Engineer: What surface does the binder cover on our target, bacterial 6-carboxy-5,6,7,8-tetrahydropterin synthase?
The target sequence is MKIHIGRKFEFEACHFLPGKDIYGECSNLHGHRYELEVIVAGEINENGWLFNFKDLKRLVEDTVISKYDHQNLNEYFEVPTAENMGAYIFQNLSEELKKHNMTLKRIKLNETSKCYVEITEN
The starting minibinder is GLFFDEDVEGEDPERLYELAYRNAREALRRGLLSEDEYDILVAAAIMAYKSRDFRSYFRFFRSILNQ

Analyst: It covers a histidine-rich patch of strands and loops, including the target's Glu12 to Cys14, Leu29 to Arg33, His70 and Gln71. Every structure and binding effect here is computed, not measured. Each variant is compared with the template, meaning the best design so far.

Engineer: The binder's Val42, in helix 2, rests on the target's Gly31. Does Val42→Ile do anything to binding?

Analyst: Yes, it is predicted to weaken it. No reliable bound structure emerges. Glycine lets a helix approach closely, so there may be no room for another methyl group.

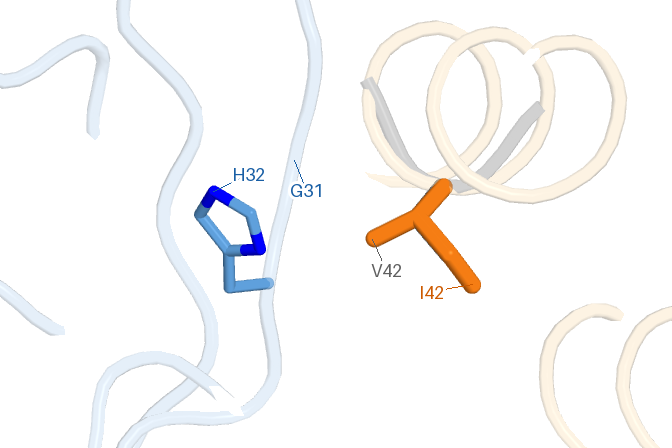
Val42→Ile near the target's Gly31 and His32, with the old side chain gray, the new one orange and target residues blue. Only one of the repeated predictions is pictured each time, with dashes for its possible hydrogen bonds; some don't hold up in repeat predictions, and the text doesn't count them.

Engineer: Next door, Ala43 lies against the target's Leu29 and His30. What is the expected effect of Ala43→Asp?

Analyst: It is expected to diminish binding greatly, and the binder's placement becomes uncertain. A larger, charged group probably fits poorly against leucine and pays for shedding its water.

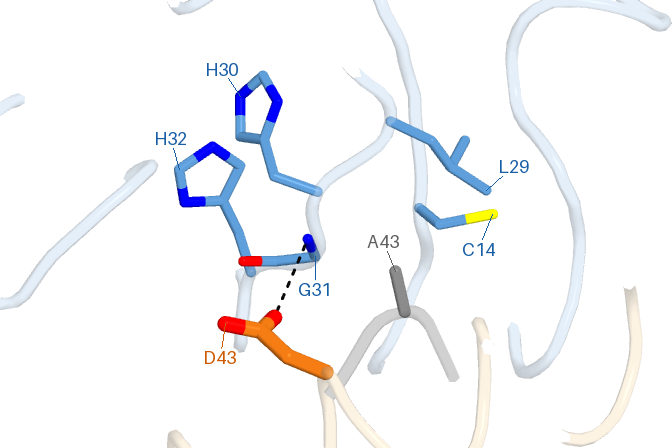
Ala43→Asp beside the target's Leu29, His30 and Gly31.

Engineer: Asp39, also in helix 2, touches the target's His30 and forms a backbone-to-backbone hydrogen bond with its Gly31. Is binding preserved with Asp39→Glu?

Analyst: Preserved and improved, in the prediction, so Glu39 enters the template. It keeps those contacts and also reaches the target's His32. The extra methylene probably extends its reach while retaining the charge.

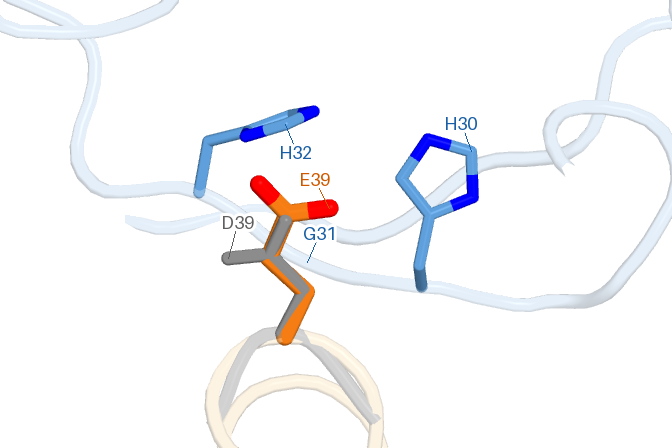
Asp39→Glu with the target's His30, Gly31 and His32.

Engineer: In helix 1, Tyr17 hydrogen-bonds to the target's Glu12 and leans on it and His70, while Tyr21 meets the target's Glu12 and Arg33. Does Tyr17→Arg with Tyr21→Trp lose or gain affinity?

Analyst: It loses a great deal of predicted affinity, with no dependable binding arrangement. A new charge and a bulkier ring arrive together, and either could be responsible.

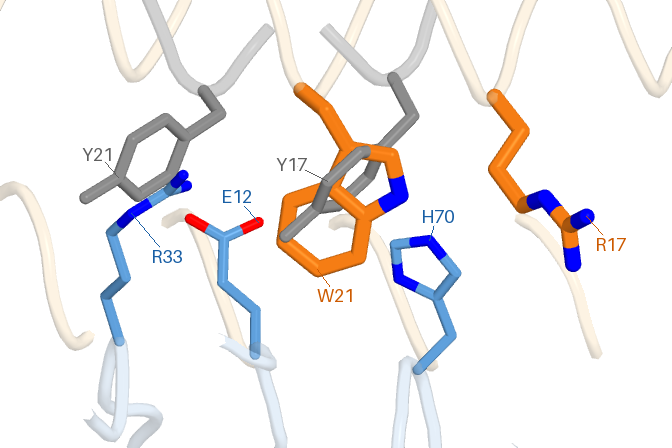
Tyr17→Arg and Tyr21→Trp near the target's Glu12, Arg33 and His70.

Engineer: Ile46, in helix 2, nestles among the target's Glu12, Ala13, Cys14 and His70. If the binder carried Ile46→Arg, would binding get stronger?

Analyst: No, it would weaken sharply, the prediction says, and the complex is no longer well defined. This enclosed spot probably cannot take a long, charged side chain, even with a glutamate nearby.

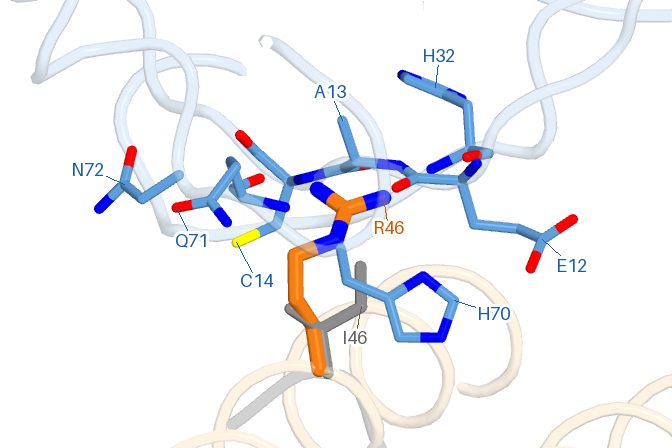
Ile46→Arg, laid onto the earlier design's pose, among the target's Glu12, Ala13, Cys14 and His70.

Engineer: Glu14, in helix 1, only grazes the target's His70. Does Glu14→Gln affect binding at all?

Analyst: Yes, modelled binding weakens. Glutamine grazes the same histidine, so the contacts don't explain it. The shape is similar, which suggests the negative charge may matter.

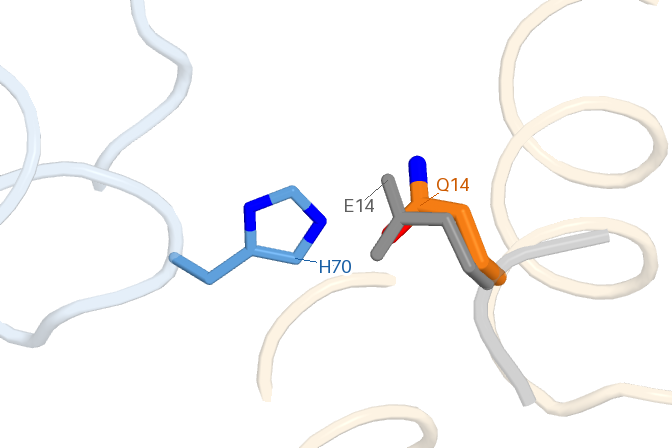
Glu14→Gln near the target's His70.

Engineer: Tyr21 lies on the target's Glu12 and Arg33, and Ile46 on its Glu12, Ala13, Cys14 and His70. What should we expect from Tyr21→Gln with Ile46→Val?

Analyst: Much weaker binding is expected, and no trustworthy complex forms in the model. Both side chains shrink, which may remove support from two helices at once, but this variant cannot divide the blame.

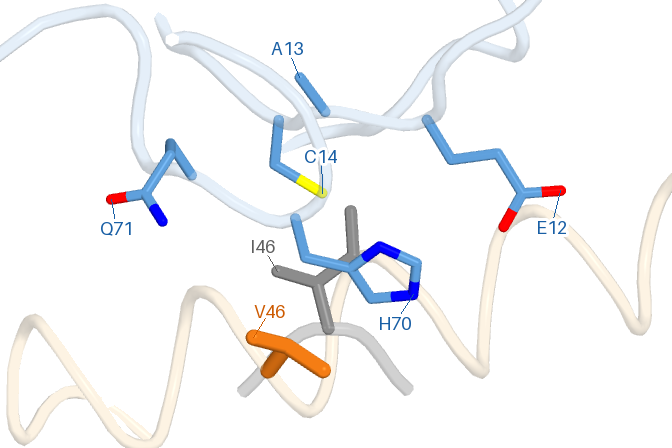
Ile46→Val with the target's Glu12, Ala13, Cys14, His70 and Gln71.

Engineer: Glu39 contacts the target's His30, Gly31 and His32, while Arg55, in helix 3, has no lasting target contact. Is binding preserved with Glu39→Arg and Arg55→Glu?

Analyst: No, predicted binding is reduced. Arg39 keeps His30 and the backbone bond, but both it and the binder's Val42 lose the target's His32. Glu55 stays clear of the target. The reversed charge at 39 is the likelier cause, though it isn't isolated.

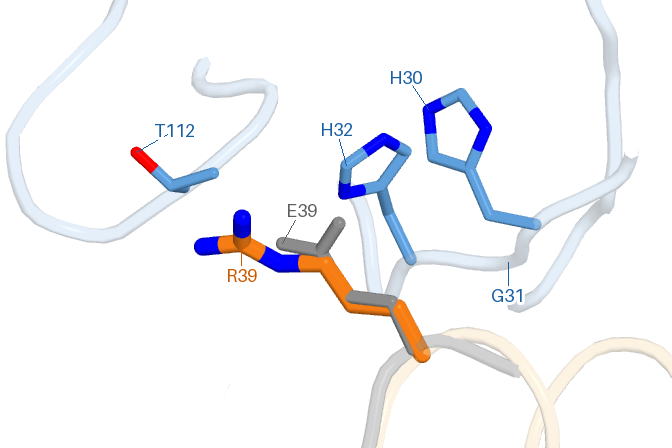
Glu39→Arg near the target's His30, Gly31, His32 and Thr112.

Engineer: Lys50, in helix 2, hydrogen-bonds to the target's Gln71, and Tyr57, in helix 3, has no steady partner on the target. Does Lys50→Leu with Tyr57→Phe lose or gain affinity?

Analyst: It gains predicted affinity, and both changes join the template. Leu50 and the binder's Ile46 now press on Gln71, while Phe57 remains away from the interface. The binder's Glu14 gains a hydrogen bond to the target's His70, though Val42 loses the target's His32. Nonpolar contact may be worth more than an exposed lysine's hydrogen bond, but neither change can take sole credit.

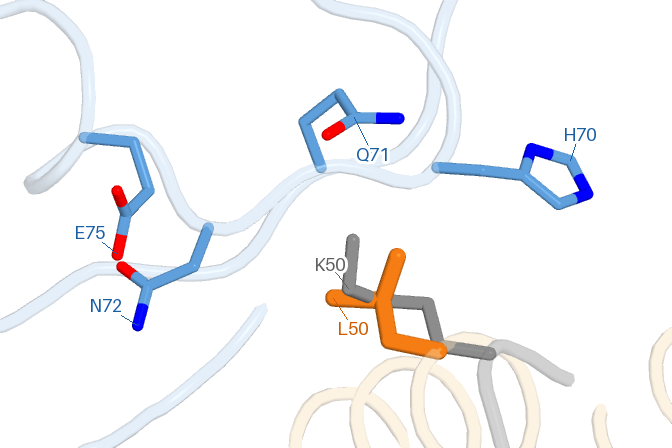
Lys50→Leu near the target's His70, Gln71, Asn72 and Glu75.

Engineer: Ile46 now touches the target's Ala13, Cys14, His70 and Gln71. Would Ile46→Val alone make binding stronger?

Analyst: No, it is predicted to weaken instead. Valine keeps the same neighbours, and the binder's Val42 regains the target's His32, so the contacts offer no clear reason. Being one carbon smaller, it may fill this space less well in this template.

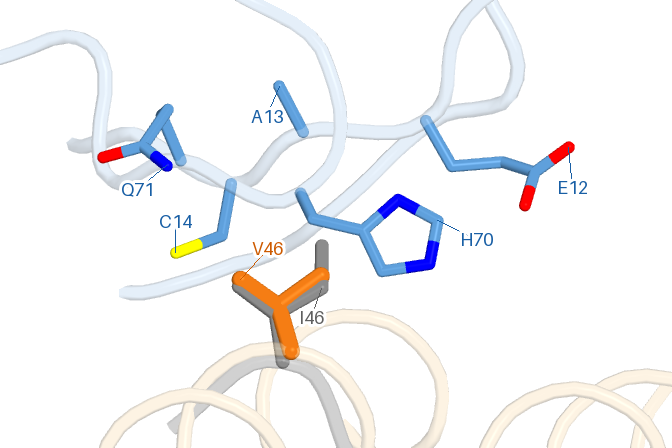
Ile46→Val among the target's Ala13, Cys14, His70 and Gln71.

Engineer: Tyr21 rests on the target's Glu12 and Arg33, hydrogen-bonding to the latter. Does Tyr21→Lys do anything to binding?

Analyst: Not really, it is computed to be neutral, and tyrosine stays. Lysine gives up Arg33 but forms a salt bridge with Glu12. Meanwhile the binder's Glu14 and Tyr17 lose their hydrogen bonds to the target, and its Arg25 and Glu39 add packing. The gains and losses plausibly cancel.

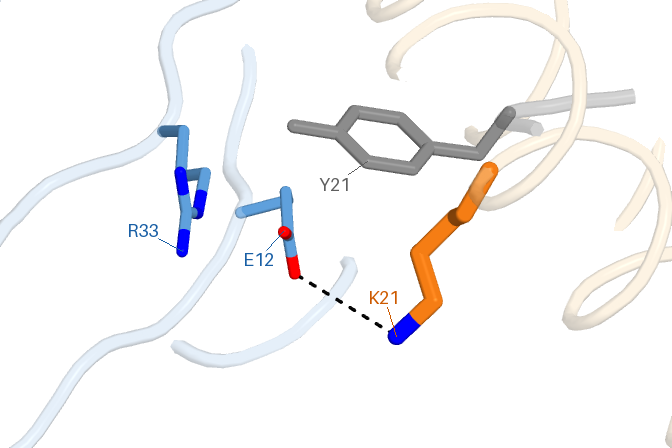
Tyr21→Lys with the target's Glu12 and Arg33.

Engineer: Ala43 still sits against the target's Leu29 and His30. In short, what is the expected effect of Ala43→Gln?

Analyst: A large drop in binding is expected, with no settled position for the binder. Neutral glutamine fares badly just as aspartate does, so charge alone is an unlikely explanation. The gap probably needs something small and nonpolar.

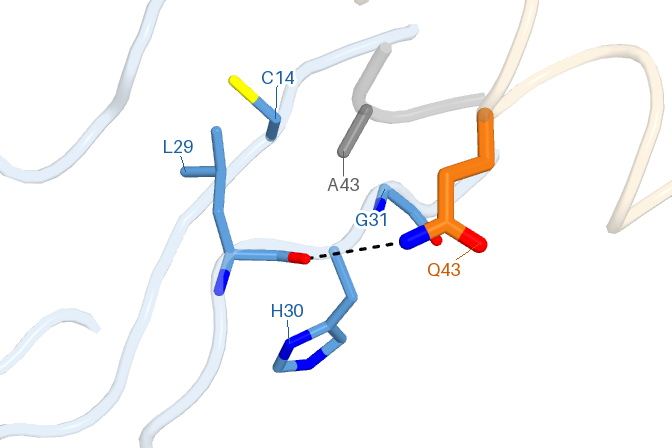
Ala43→Gln beside the target's Cys14, Leu29, His30 and Gly31.

Engineer: Tyr17 hydrogen-bonds to the target's Glu12 and leans on its His70. Is binding preserved with Tyr17→Val?

Analyst: It is preserved and predicted to improve, so Val17 goes into the template. Valine keeps His70 but loses the bond to Glu12. The binder's Tyr21 leaves the target's Arg33 and hydrogen-bonds to His70. The smaller residue may let helix 1 sit better, even though the binder's Glu18 comes close to the like-charged Glu12 and Asp69 of the target.

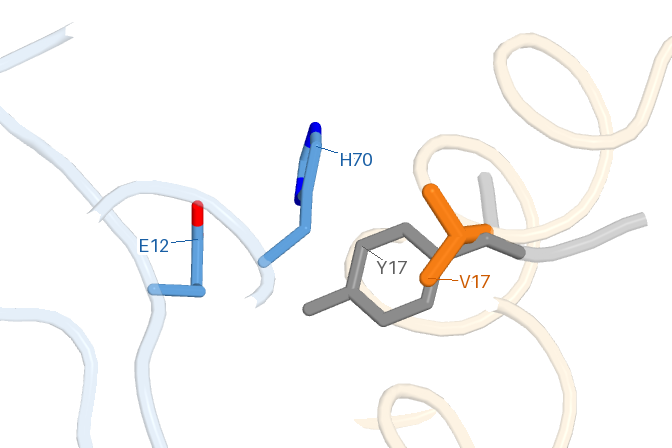
Tyr17→Val near the target's Glu12 and His70.

Engineer: Tyr49, in helix 2, also lies against the target's His70. Does Tyr49→Ile gain or lose affinity?

Analyst: It loses heavily in the prediction. Isoleucine hardly reaches His70, and the binder's Glu14 and Val17 lose that histidine too, although Tyr21 gains a hydrogen bond to the target's Glu12. The broad aromatic ring probably steadies the whole cluster around His70.

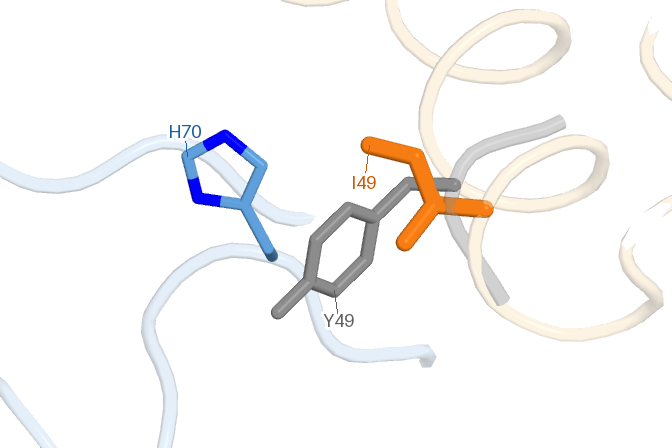
Tyr49→Ile next to the target's His70.

Engineer: Ser34 is in a binder loop and has no persistent target contact. Would Ser34→Thr strengthen binding?

Analyst: No, modelled binding stays about the same, and serine is kept. Threonine is also out of contact, as one might expect for a conservative change away from the interface.

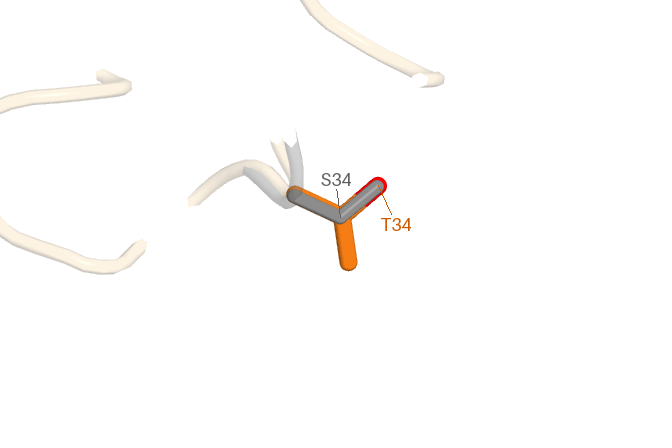
Ser34→Thr, with no target residue close enough to be drawn.

Engineer: In helix 1, Glu14 hydrogen-bonds to the target's His70 and sits near its Asp69. Glu18 is near the target's Glu12 and Asp69. Does Glu14→Met with Glu18→Leu affect binding?

Analyst: Yes, predicted binding weakens greatly, and the binder has no convincing placement. Removing nearby like charges is evidently no guarantee of improvement. Losing the bond to His70 may matter, and glutamine at 14 also does worse, but the two changes aren't separated here.

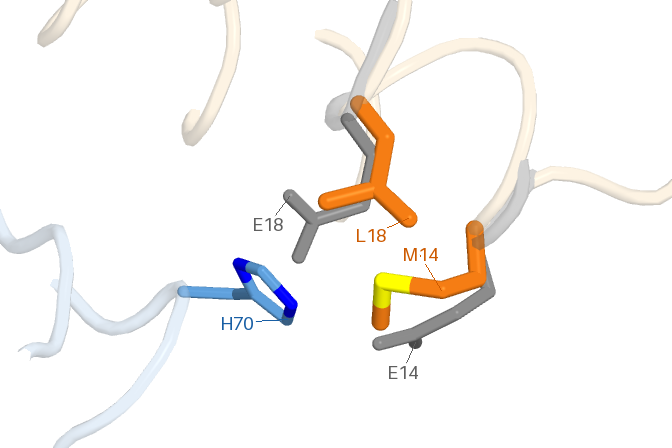
Glu14→Met and Glu18→Leu, laid onto the earlier design's pose, near the target's His70.

Engineer: Arg25, in helix 1, forms a salt bridge with the target's Glu12 and lies against its like-charged Arg33. Tyr38, in helix 2, just brushes Arg33. What is expected of Arg25→Glu with Tyr38→Phe?

Analyst: They are expected to diminish binding. Neither new residue holds a target contact. The binder's Glu18 pairs with the target's Arg33 and Tyr21 shifts there from Glu12, while Glu14 loses its bond to the target's His70. The lost salt bridge may let helix 1 drift, though Phe38 could contribute.

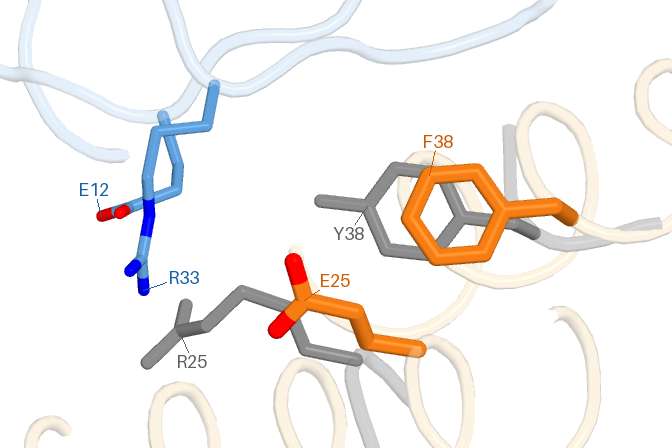
Arg25→Glu and Tyr38→Phe near the target's Glu12 and Arg33.

Engineer: Ile46 still contacts the target's Ala13, Cys14, His70 and Gln71. With Val17 now in the template, is binding preserved with Ile46→Val?

Analyst: Yes, it is essentially preserved in the prediction, though isoleucine stays. Valine again keeps those neighbours, and the binder's Val42 again picks up the target's His32. The contacts don't show why the earlier penalty disappears. The cost of valine may depend on how helix 1 sits.

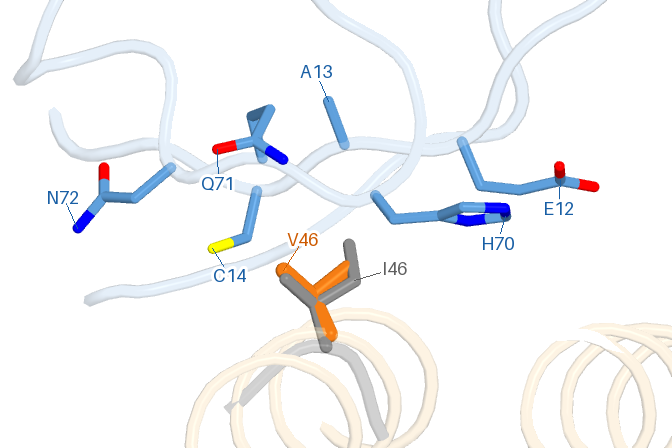
Ile46→Val with the target's Ala13, Cys14, His70, Gln71 and Asn72.

Engineer: Ala20, in helix 1, makes no regular contact with the target. Does Ala20→Ser lose or gain affinity?

Analyst: Neither gain nor loss is predicted, so alanine remains. Serine doesn't engage the target either, and its small hydroxyl group seems to be tolerated.

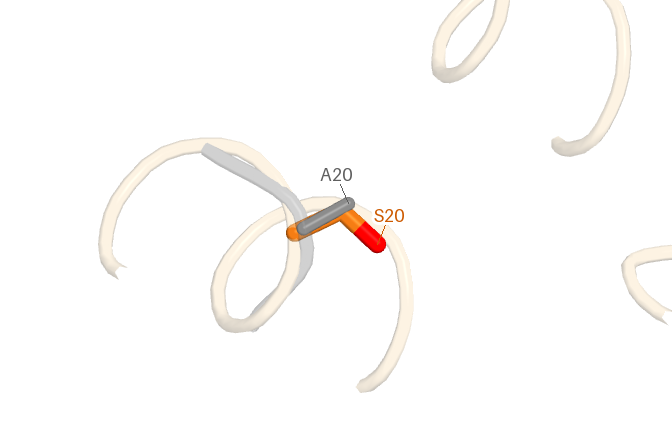
Ala20→Ser, with no target residue near enough to be shown.

Engineer: Which design comes out best overall?

Analyst: The one carrying Tyr17→Val, Asp39→Glu, Lys50→Leu and Tyr57→Phe. It is predicted to bind far better than the start, and its interface is modelled with confidence.
Its sequence is GLFFDEDVEGEDPERLVELAYRNAREALRRGLLSEDEYEILVAAAIMAYLSRDFRSFFRFFRSILNQ

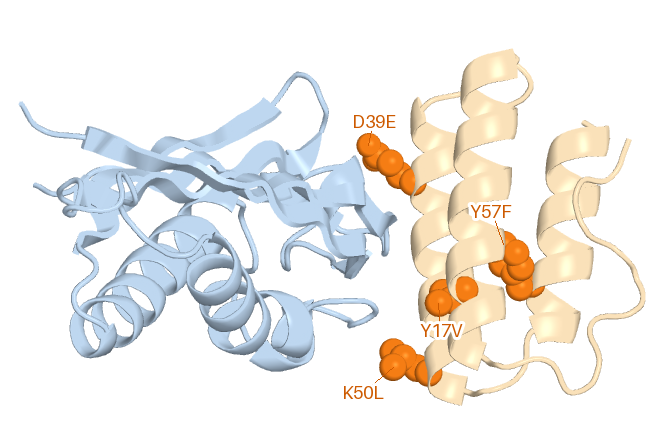
The whole final complex, with the target pale blue, the binder pale orange and side chains that differ from the start as orange spheres.

Engineer: So what does this target want from a binder?

Analyst: The predictions favor a close fit along helix 2. That means Val42 over the target's Gly31, a small Ala43 against its Leu29 and His30, and a branched nonpolar residue at 46 by its Ala13 and Cys14, with isoleucine safer than valine. The binder's Met47 also covers Leu29, though no variant tests it. Glutamate at 39 is preferred for reaching the target's His32.

Around the target's His70, they favor the binder's aromatic Tyr49, compact Val17 and hydrogen-bonding Glu14. Tyr21 joins them, though lysine does about as well in an earlier template. Arg25 looks worth keeping opposite the target's Glu12, on the evidence of a paired change. Leu50 and Phe57 help as a pair, although neither holds a steady target contact in the final model.

They argue against extra bulk at 42, larger polar residues at 43, arginine at 46, losing the ring at 49, and removing helix 1's charges just because a like charge is nearby.